The target is a STAS/SEC14 domain-containing protein from a Candidatus Thermofonsia Clade 1 bacterium.

Target sequence, possibly a single domain: MPISLDPHVAQKILFQRYVAPVNPEEDMLAAVQAIRDFAQQVQGNFFVISDARQFPVTFDVLVEALDLVRRQLVGVPVRFVVIGTDEMIRLAAEAIAQRQYGGFEAGKVFATDQEAFAYCLAELQKTA

Starting minibinder: LNFLFFALAGRDLSEYSKEELEEKYRRSARFYGDVKINHPGSTENIEKMQKYLDAVLEEIKKQ

All structures and binding effects described here, however plausible, were computed and not measured.

## Design 1: H39G

H39G sent computed binding sharply down. The binder's His39, in the loop after its first helix, had rested against the target's Leu91 and hydrogen-bonded to Glu94. With glycine, the binder could no longer be placed reliably on the target. Removing the ring probably cost both contacts and made the loop more flexible.

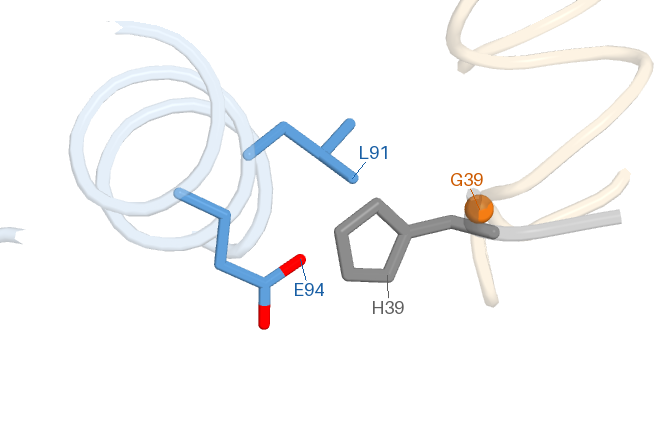
H39G beside the target's Leu91 and Glu94, with the old side chain in gray, the new one in orange and target residues in blue. Only one of the repeated predictions is pictured each time, with dashes for its possible hydrogen bonds; the text counts only contacts that most of the models share.

## Design 2: A9N and H39V

With A9N and H39V, the design was expected to be a much weaker binder. Ala9, in the binder's N-terminal loop, had touched the target's Glu64, and the variant had no dependable binding position. Valine could offer Leu91 a nonpolar surface but could not hydrogen-bond to Glu94. That fitted the glycine result, although Asn9 may also have contributed.

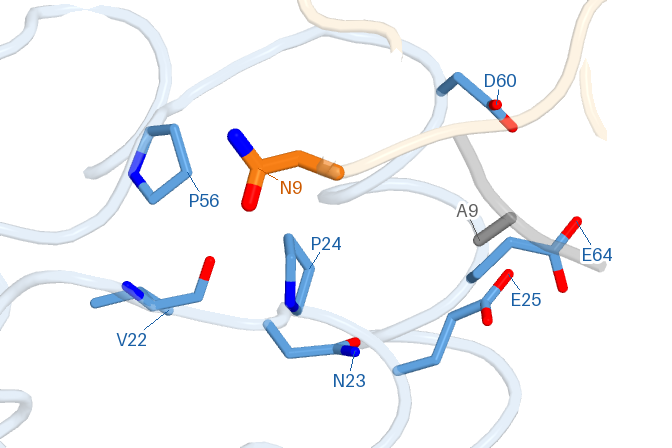
A9N near the target's Glu25, Asp60 and Glu64, with the variant laid onto the earlier pose.

## Design 3: R30F and F31Y

The pair R30F and F31Y was predicted to be very harmful. In the binder's first helix, Arg30 had hydrogen-bonded to the target's Gln100, while Phe31 sat among the target's Phe59, Val63, Leu66, Leu91, Ala92 and Ala95. No convincing complex emerged for the variant. A tyrosine hydroxyl would be costly to bury in such a nonpolar pocket, though the bulky ring at position 30 could also have been responsible.

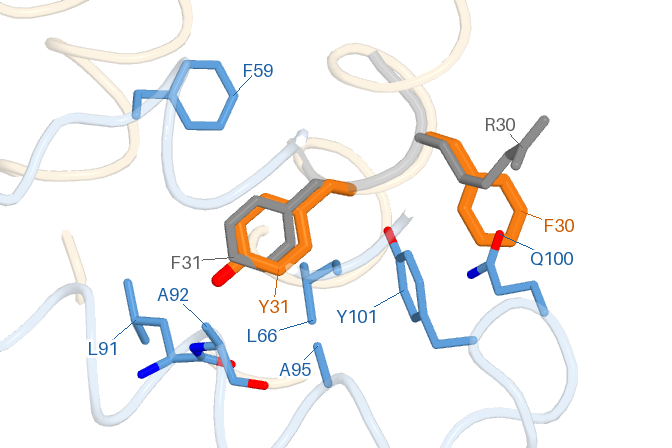
R30F and F31Y near the target's Phe59, Leu91 and Gln100, with the variant laid onto the earlier pose.

## Design 4: R11A

Computed binding went down with R11A. Arg11, in the binder's N-terminal loop, had only grazed the target's Glu25, yet the alanine variant's position on the target was uncertain. Lost charge attraction may have played a part, but so faint a contact did not explain the result well.

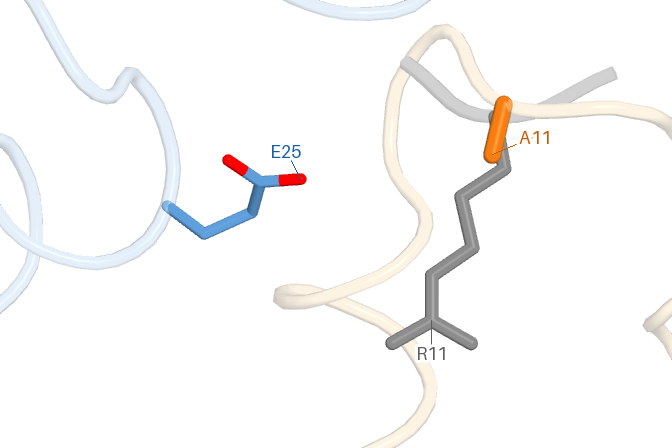
R11A beside the target's Glu25.

## Design 5: R30L

The R30L design was predicted to bind more tightly and became the best design so far. Leucine gave up arginine's hydrogen bond to the target's Gln100 and only brushed Gln100 and Tyr101, while the binder's Asp34, one helical turn along, gained contact with the target's Ala95. The hydrogen bond was evidently dispensable. A shorter, nonpolar side chain may have let this part of the helix settle closer to the target.

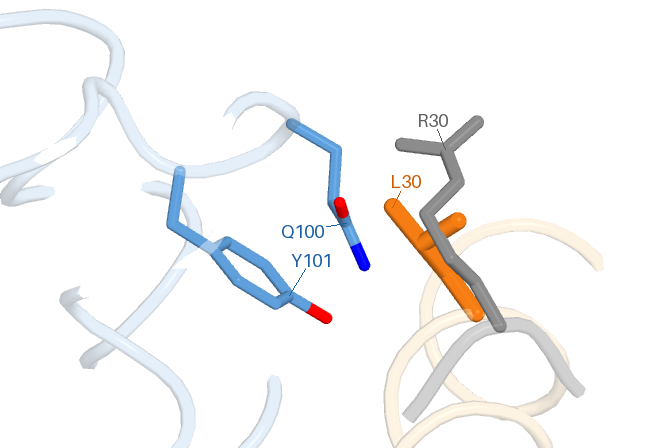
R30L beside the target's Gln100 and Tyr101.

## Design 6: L8V and Y32E

Adding L8V and Y32E to the Leu30 design brought a large drop in computed binding. The binder's Leu8 had made no consistent contact, and valine only skimmed the target's Pro24. In the first helix, Tyr32 had lightly touched the target's Phe59, and glutamate lost that contact. These small differences did not account for the drop, though an added negative charge may have been unwelcome near an acidic target surface.

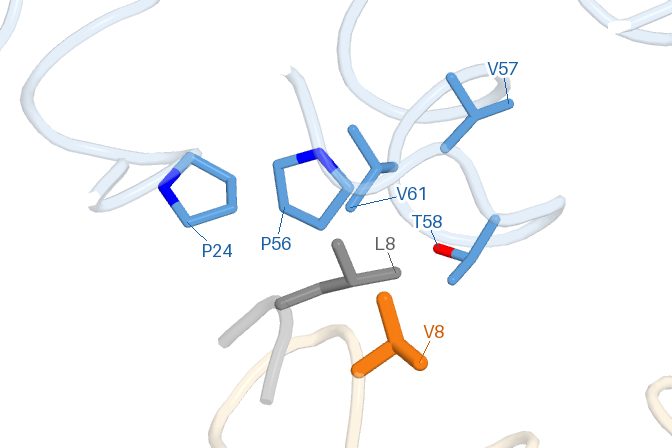
L8V near the target's Pro24, Pro56 and Val61.

## Design 7: L8F and F31L

L8F with F31L was expected to make a far weaker binder. Phe8 found new contacts with the target's Val61 and Glu64. Leu31 kept the target's Phe59, Val63 and Leu66 and added Leu62, but lost Leu91, Ala92, Ala95 and a backbone hydrogen bond to Tyr101. The binder shifted, losing its Arg11 salt bridge to Glu25 and its Asp34 contact with Ala95. Leucine seemed too small to span the pocket, although its effect was not separated from that of Phe8.

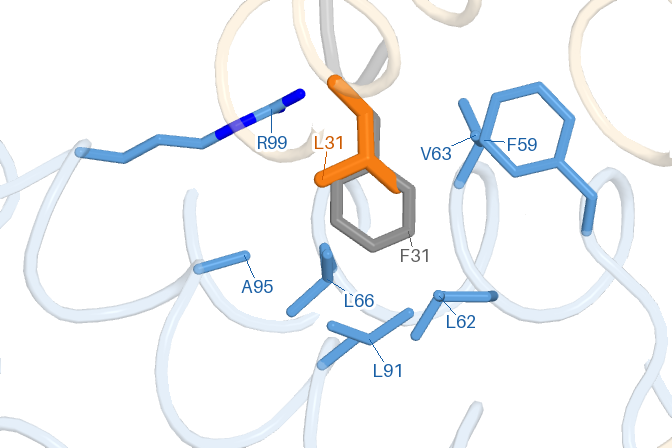
F31L among the target's Phe59, Leu62, Val63, Leu66, Leu91 and Ala95.

## Design 8: N38D and Y52W

The design carrying N38D and Y52W was predicted to bind much more weakly. At the end of the binder's first helix, aspartate stayed as marginally in touch with the target's Gln98 as asparagine had been. In the second helix, Trp52 still lay against the target's Phe59 and Asp60 but lacked tyrosine's hydrogen bond to Asp60. The binder's Asp34 traded its Ala95 contact for a hydrogen bond to Gln100. Either the larger ring or the new charge, not far from the target's Glu94, could have disturbed the fit.

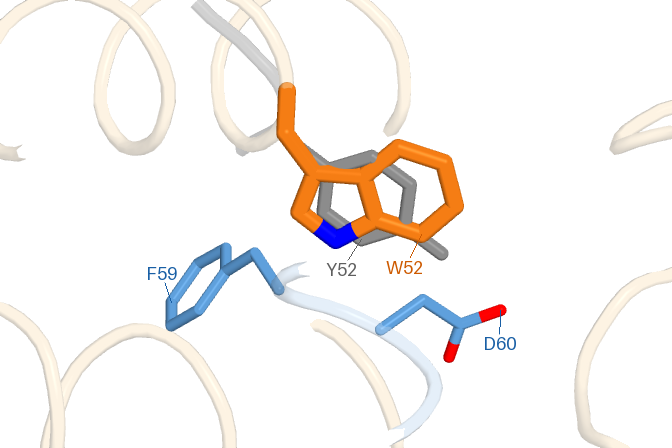
Y52W beside the target's Phe59 and Asp60.

## Design 9: R27K and Y52F

R27K and Y52F raised computed binding, and both were carried forward with Leu30. In the binder's first helix, Lys27 kept the salt bridges to the target's Glu64 and Asp67 without arginine's close approach to the like-charged Arg71. The binder's Glu23 also gained a salt bridge to Arg71. Phe52 stayed against the target's Phe59 and Asp60, giving up the hydrogen bond. Relief of repulsion was a plausible reason for the gain, and the loss of that same bond now looked an unlikely explanation for the tryptophan result.

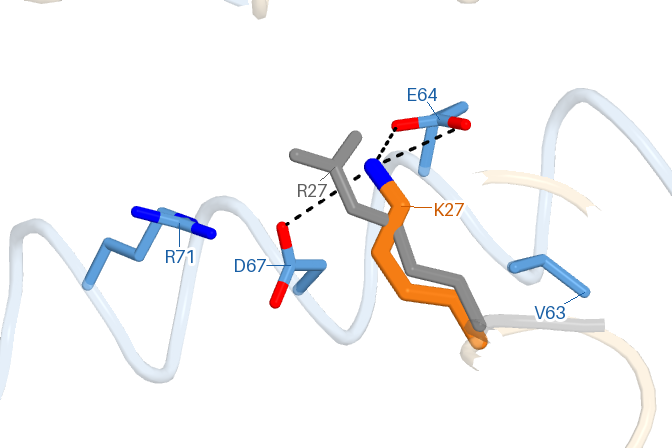
R27K near the target's Glu64, Asp67 and Arg71.

## Design 10: L8F and F52Y

Together, L8F and F52Y were predicted to be harmless, leaving the best design so far in place. The binder's Leu8 had by now been grazing the target's Glu25, Asp60 and Glu64, whereas Phe8 made no lasting contact. Tyr52 restored the hydrogen bond to Asp60, and the binder's Glu23 lost its bridge to Arg71. Unless these effects cancelled, the hydroxyl mattered little, which pointed tentatively to Lys27 as the source of the previous gain.

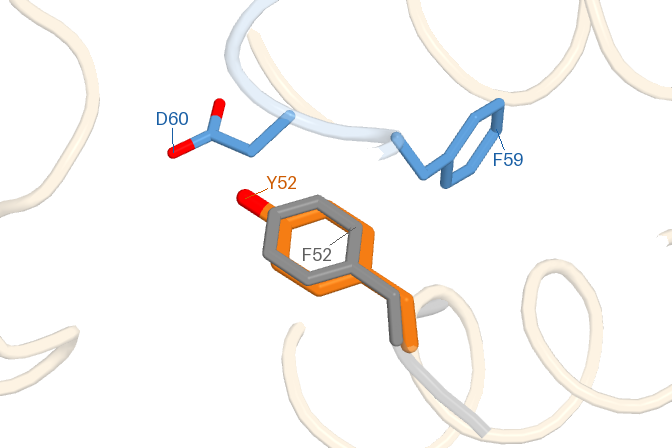
F52Y beside the target's Phe59 and Asp60.

## Design 11: K27R and H39N

Computed binding fell steeply with K27R and H39N. The binder's Arg27 kept the bridges to the target's Glu64 and Asp67 but again came close to Arg71, and the Glu23 bridge to Arg71 disappeared. Like histidine, Asn39 touched the target's Leu91, and it added hydrogen bonds to Arg90 and Glu94. Those bonds did not rescue the design. The returning repulsion, the missing histidine ring or both may have been to blame.

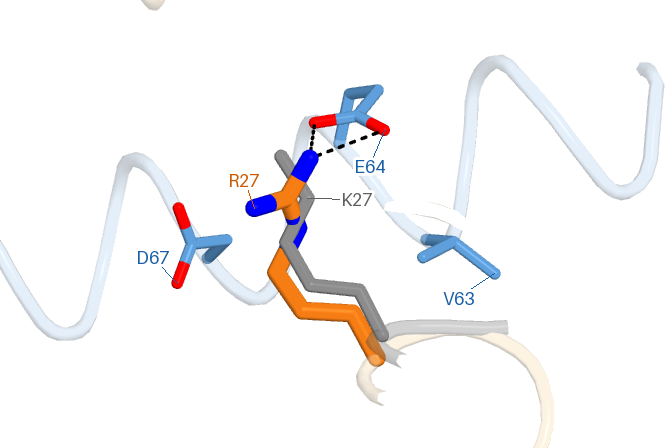
K27R near the target's Val63, Glu64 and Asp67.

## Design 12: F6E

F6E alone was predicted to be severely harmful. Phe6, in the binder's N-terminal loop, had lain against the target's Leu29 in the best design so far and against Leu68 at the start, so its placement varied but its partners were nonpolar. With glutamate, the complex could not be modelled with confidence. The change probably removed useful hydrophobic surface while bringing negative charge toward an acidic region.

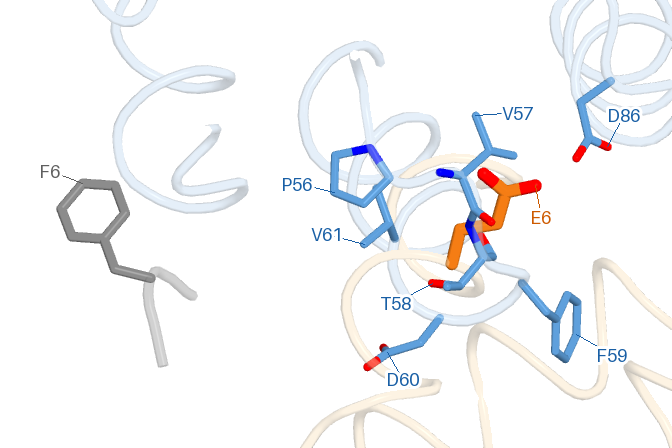
F6E near the target's Pro56, Phe59 and Asp60, with the variant laid onto the earlier pose.

## Design 13: F5Y and N38D

A much weaker binder was expected from F5Y and N38D. The binder's Phe5 had just reached the target's Glu64, and tyrosine lost that contact. Asp38 gained a hydrogen bond to the target's Gln98, but the binder shifted, losing its Ala9 contact with Glu64 and its Glu23 bridge to Arg71. Both designs containing Asp38 had fared badly, which cast suspicion on that charge without isolating it.

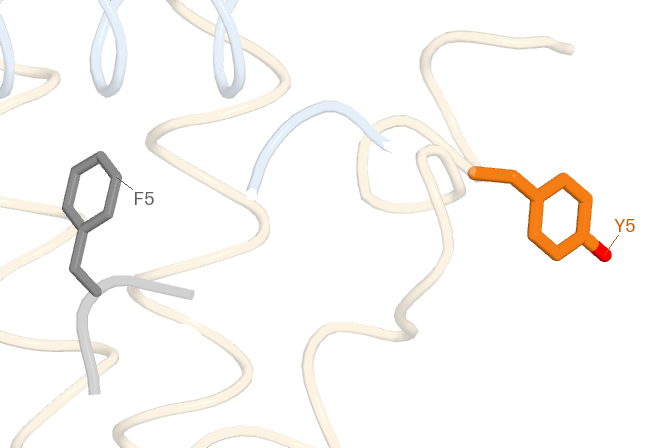
F5Y, with the old binder laid onto the new pose and no target residue close enough to draw.

## Design 14: A7T and L8A

With A7T and L8A, the design was predicted to bind more tightly, and it became the best design so far. The binder's Ala7 had only skimmed the target's Glu25, whereas Thr7 rested against Asp60. Leucine's faint contacts gave way to Ala8 lying against the target's Val61 and Glu64, with its backbone hydrogen-bonded to Asp60 and to the backbone of Glu25.

The smaller side chain probably let the loop's main chain approach the target, though Thr7 may have shared the credit. The gain came despite the loss of the binder's Ala9 contact with Glu64 and its salt bridges from Arg11 to Glu25 and from Glu23 to Arg71.

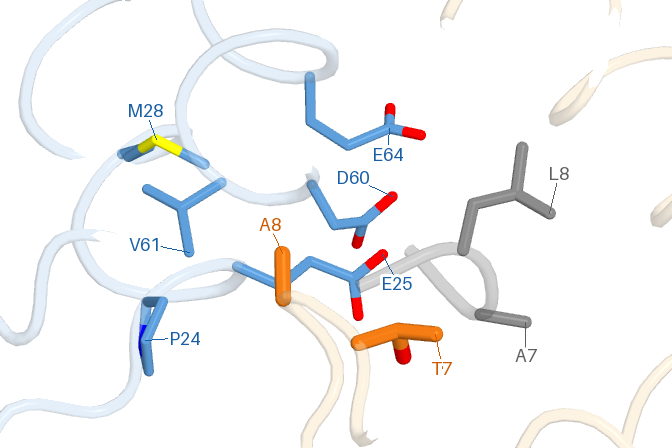
A7T and L8A near the target's Glu25, Asp60, Val61 and Glu64, with the old binder laid onto the new pose.

## Design 15: A9G and N38R

A9G and N38R lowered computed binding. Like alanine, the binder's Gly9 only brushed the target's Glu25, while Arg38 made fuller contact with Gln98 than asparagine had. The binder's Phe6 gained contacts with the target's Pro24, Pro56 and Thr58, and its Arg26 moved clear of the like-charged Arg70, but its Asp34 lost Ala95. That loss, or a floppier loop with glycine, may have outweighed the gains.

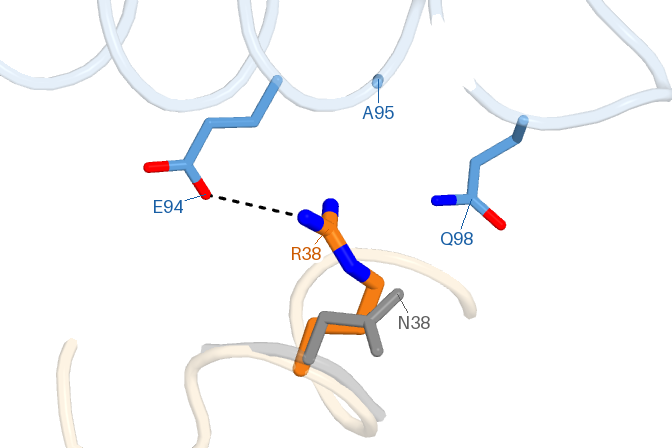
N38R near the target's Glu94, Ala95 and Gln98.

## Design 16: N38R and Q50E

Pairing N38R with Q50E left computed binding about the same, and neither change was kept. This time the binder's Arg38 stayed at the fringe of the target's Gln98, as asparagine had. Position 50, in the second helix, made no regular contact as either glutamine or glutamate. Both changes appeared to be tolerated here without adding anything to the interface.

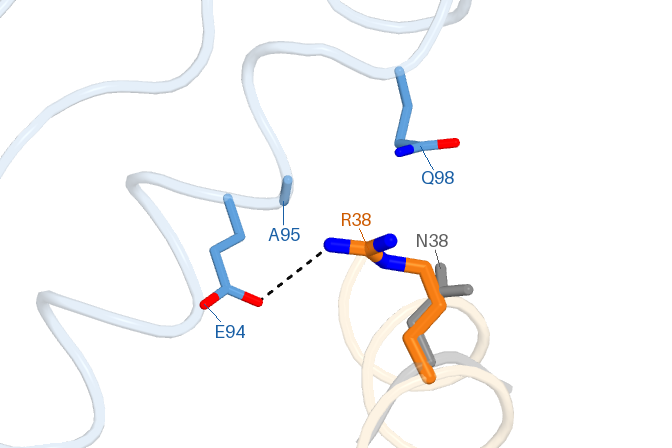
N38R alongside the target's Glu94, Ala95 and Gln98.

## Design 17: K27R and S28E

K27R combined with S28E was predicted to be highly harmful, and the variant had no reliable placement on the target. The binder's Lys27 had bridged to the target's Glu64 and Asp67, and Ser28 had sat against Phe59. Earlier designs had docked with Arg27, so glutamate was the likelier cause of the lost pose. It would have put a larger, negative side chain beside Phe59 and near Asp60.

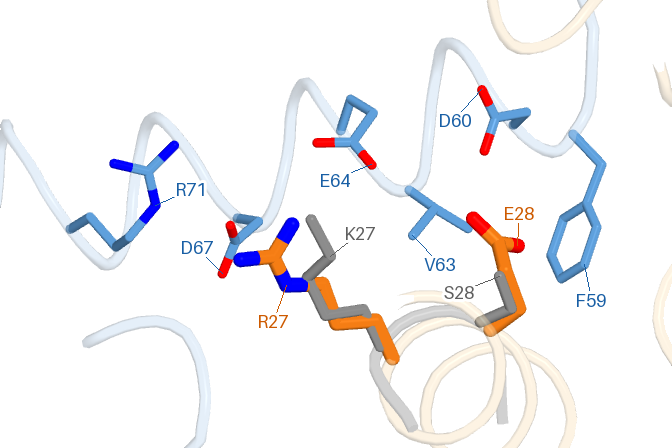
K27R and S28E near the target's Phe59, Asp60, Glu64 and Asp67, with the variant laid onto the earlier pose.

## Design 18: F3K and N38R

The F3K and N38R design was expected to be a weaker binder. Neither phenylalanine nor lysine at position 3, in the binder's N-terminal loop, engaged the target consistently. As in design 15, Arg38 leaned on the target's Gln98, Arg26 moved away from Arg70, and Asp34 lost Ala95. This rearrangement was absent from the neutral design 16 and may have been costly, but an indirect effect of Lys3 could not be excluded.

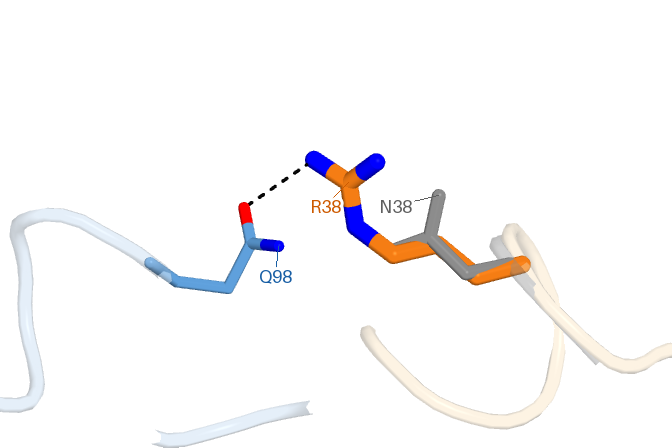
N38R beside the target's Gln98.

## Design 19: F31L and N38A

With F31L and N38A, the design was predicted to bind more weakly. The binder's Leu31 held the target's Phe59, Val63 and Leu66 and reached Ile96, but again lost Leu91, Ala92, Ala95 and the backbone hydrogen bond to Tyr101. Ala38 touched Ala95 instead of Gln98. The binder's Leu30 lost Gln100 and Tyr101, and its Arg26 moved away from Arg70. Seeing the same pocket contacts vanish in both Leu31 designs strengthened the case for phenylalanine.

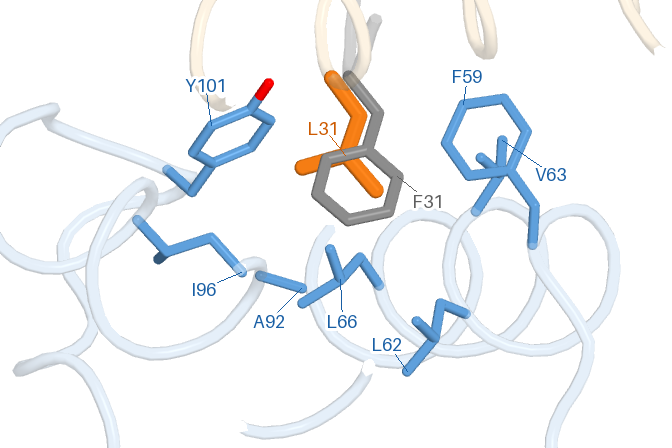
F31L among the target's Phe59, Val63, Leu66, Ile96 and Tyr101.

## The best design and what the target wants

Design 14 was the best overall, carrying A7T, L8A, R27K, R30L and Y52F. It was predicted to bind far more tightly than the start, with a confidently modelled interface.

Final sequence: LNFLFFTAAGRDLSEYSKEELEEKYRKSALFYGDVKINHPGSTENIEKMQKFLDAVLEEIKKQ

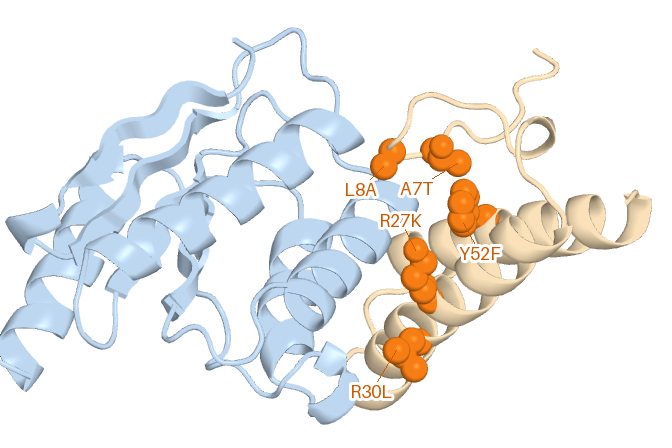
The final complex, with the target in pale blue, the binder in pale orange and side chains that differ from the start as orange spheres.

The predictions favored a nonpolar center built on the binder's Phe31, spanning the target's pocket from Phe59 to Ala95. Beside it, leucine at binder position 30 outperformed arginine against Gln100 and Tyr101. The binder's small Ser28, Met49 and Phe52 covered the target's Phe59, with tyrosine apparently acceptable at 52. The binder's Val35, Asn45 and Met49 met Leu91 and Met88, though these positions were never varied.

At the edges, the favored design set the binder's Lys24 and Lys27 against the target's acidic Asp60, Glu64 and Asp67, with lysine at 27 avoiding Arg71. It kept His39 against the target's Leu91 and Glu94, and no design replacing that histidine held up. In the N-terminal loop, the predictions favored keeping Phe6 and Arg11 and pairing Thr7 with a small Ala8, whose backbone could bond to the target.

The clearest changes to avoid were glycine at binder position 39, glutamate at 6 and alanine at 11, each predicted to be harmful alone. Leucine or tyrosine at 31, tryptophan at 52 and acidic residues at 28, 32 or 38 were also disfavored, though only in combination with other changes. Overall, the predictions favored close fit and few added negative charges over simply gaining hydrogen bonds.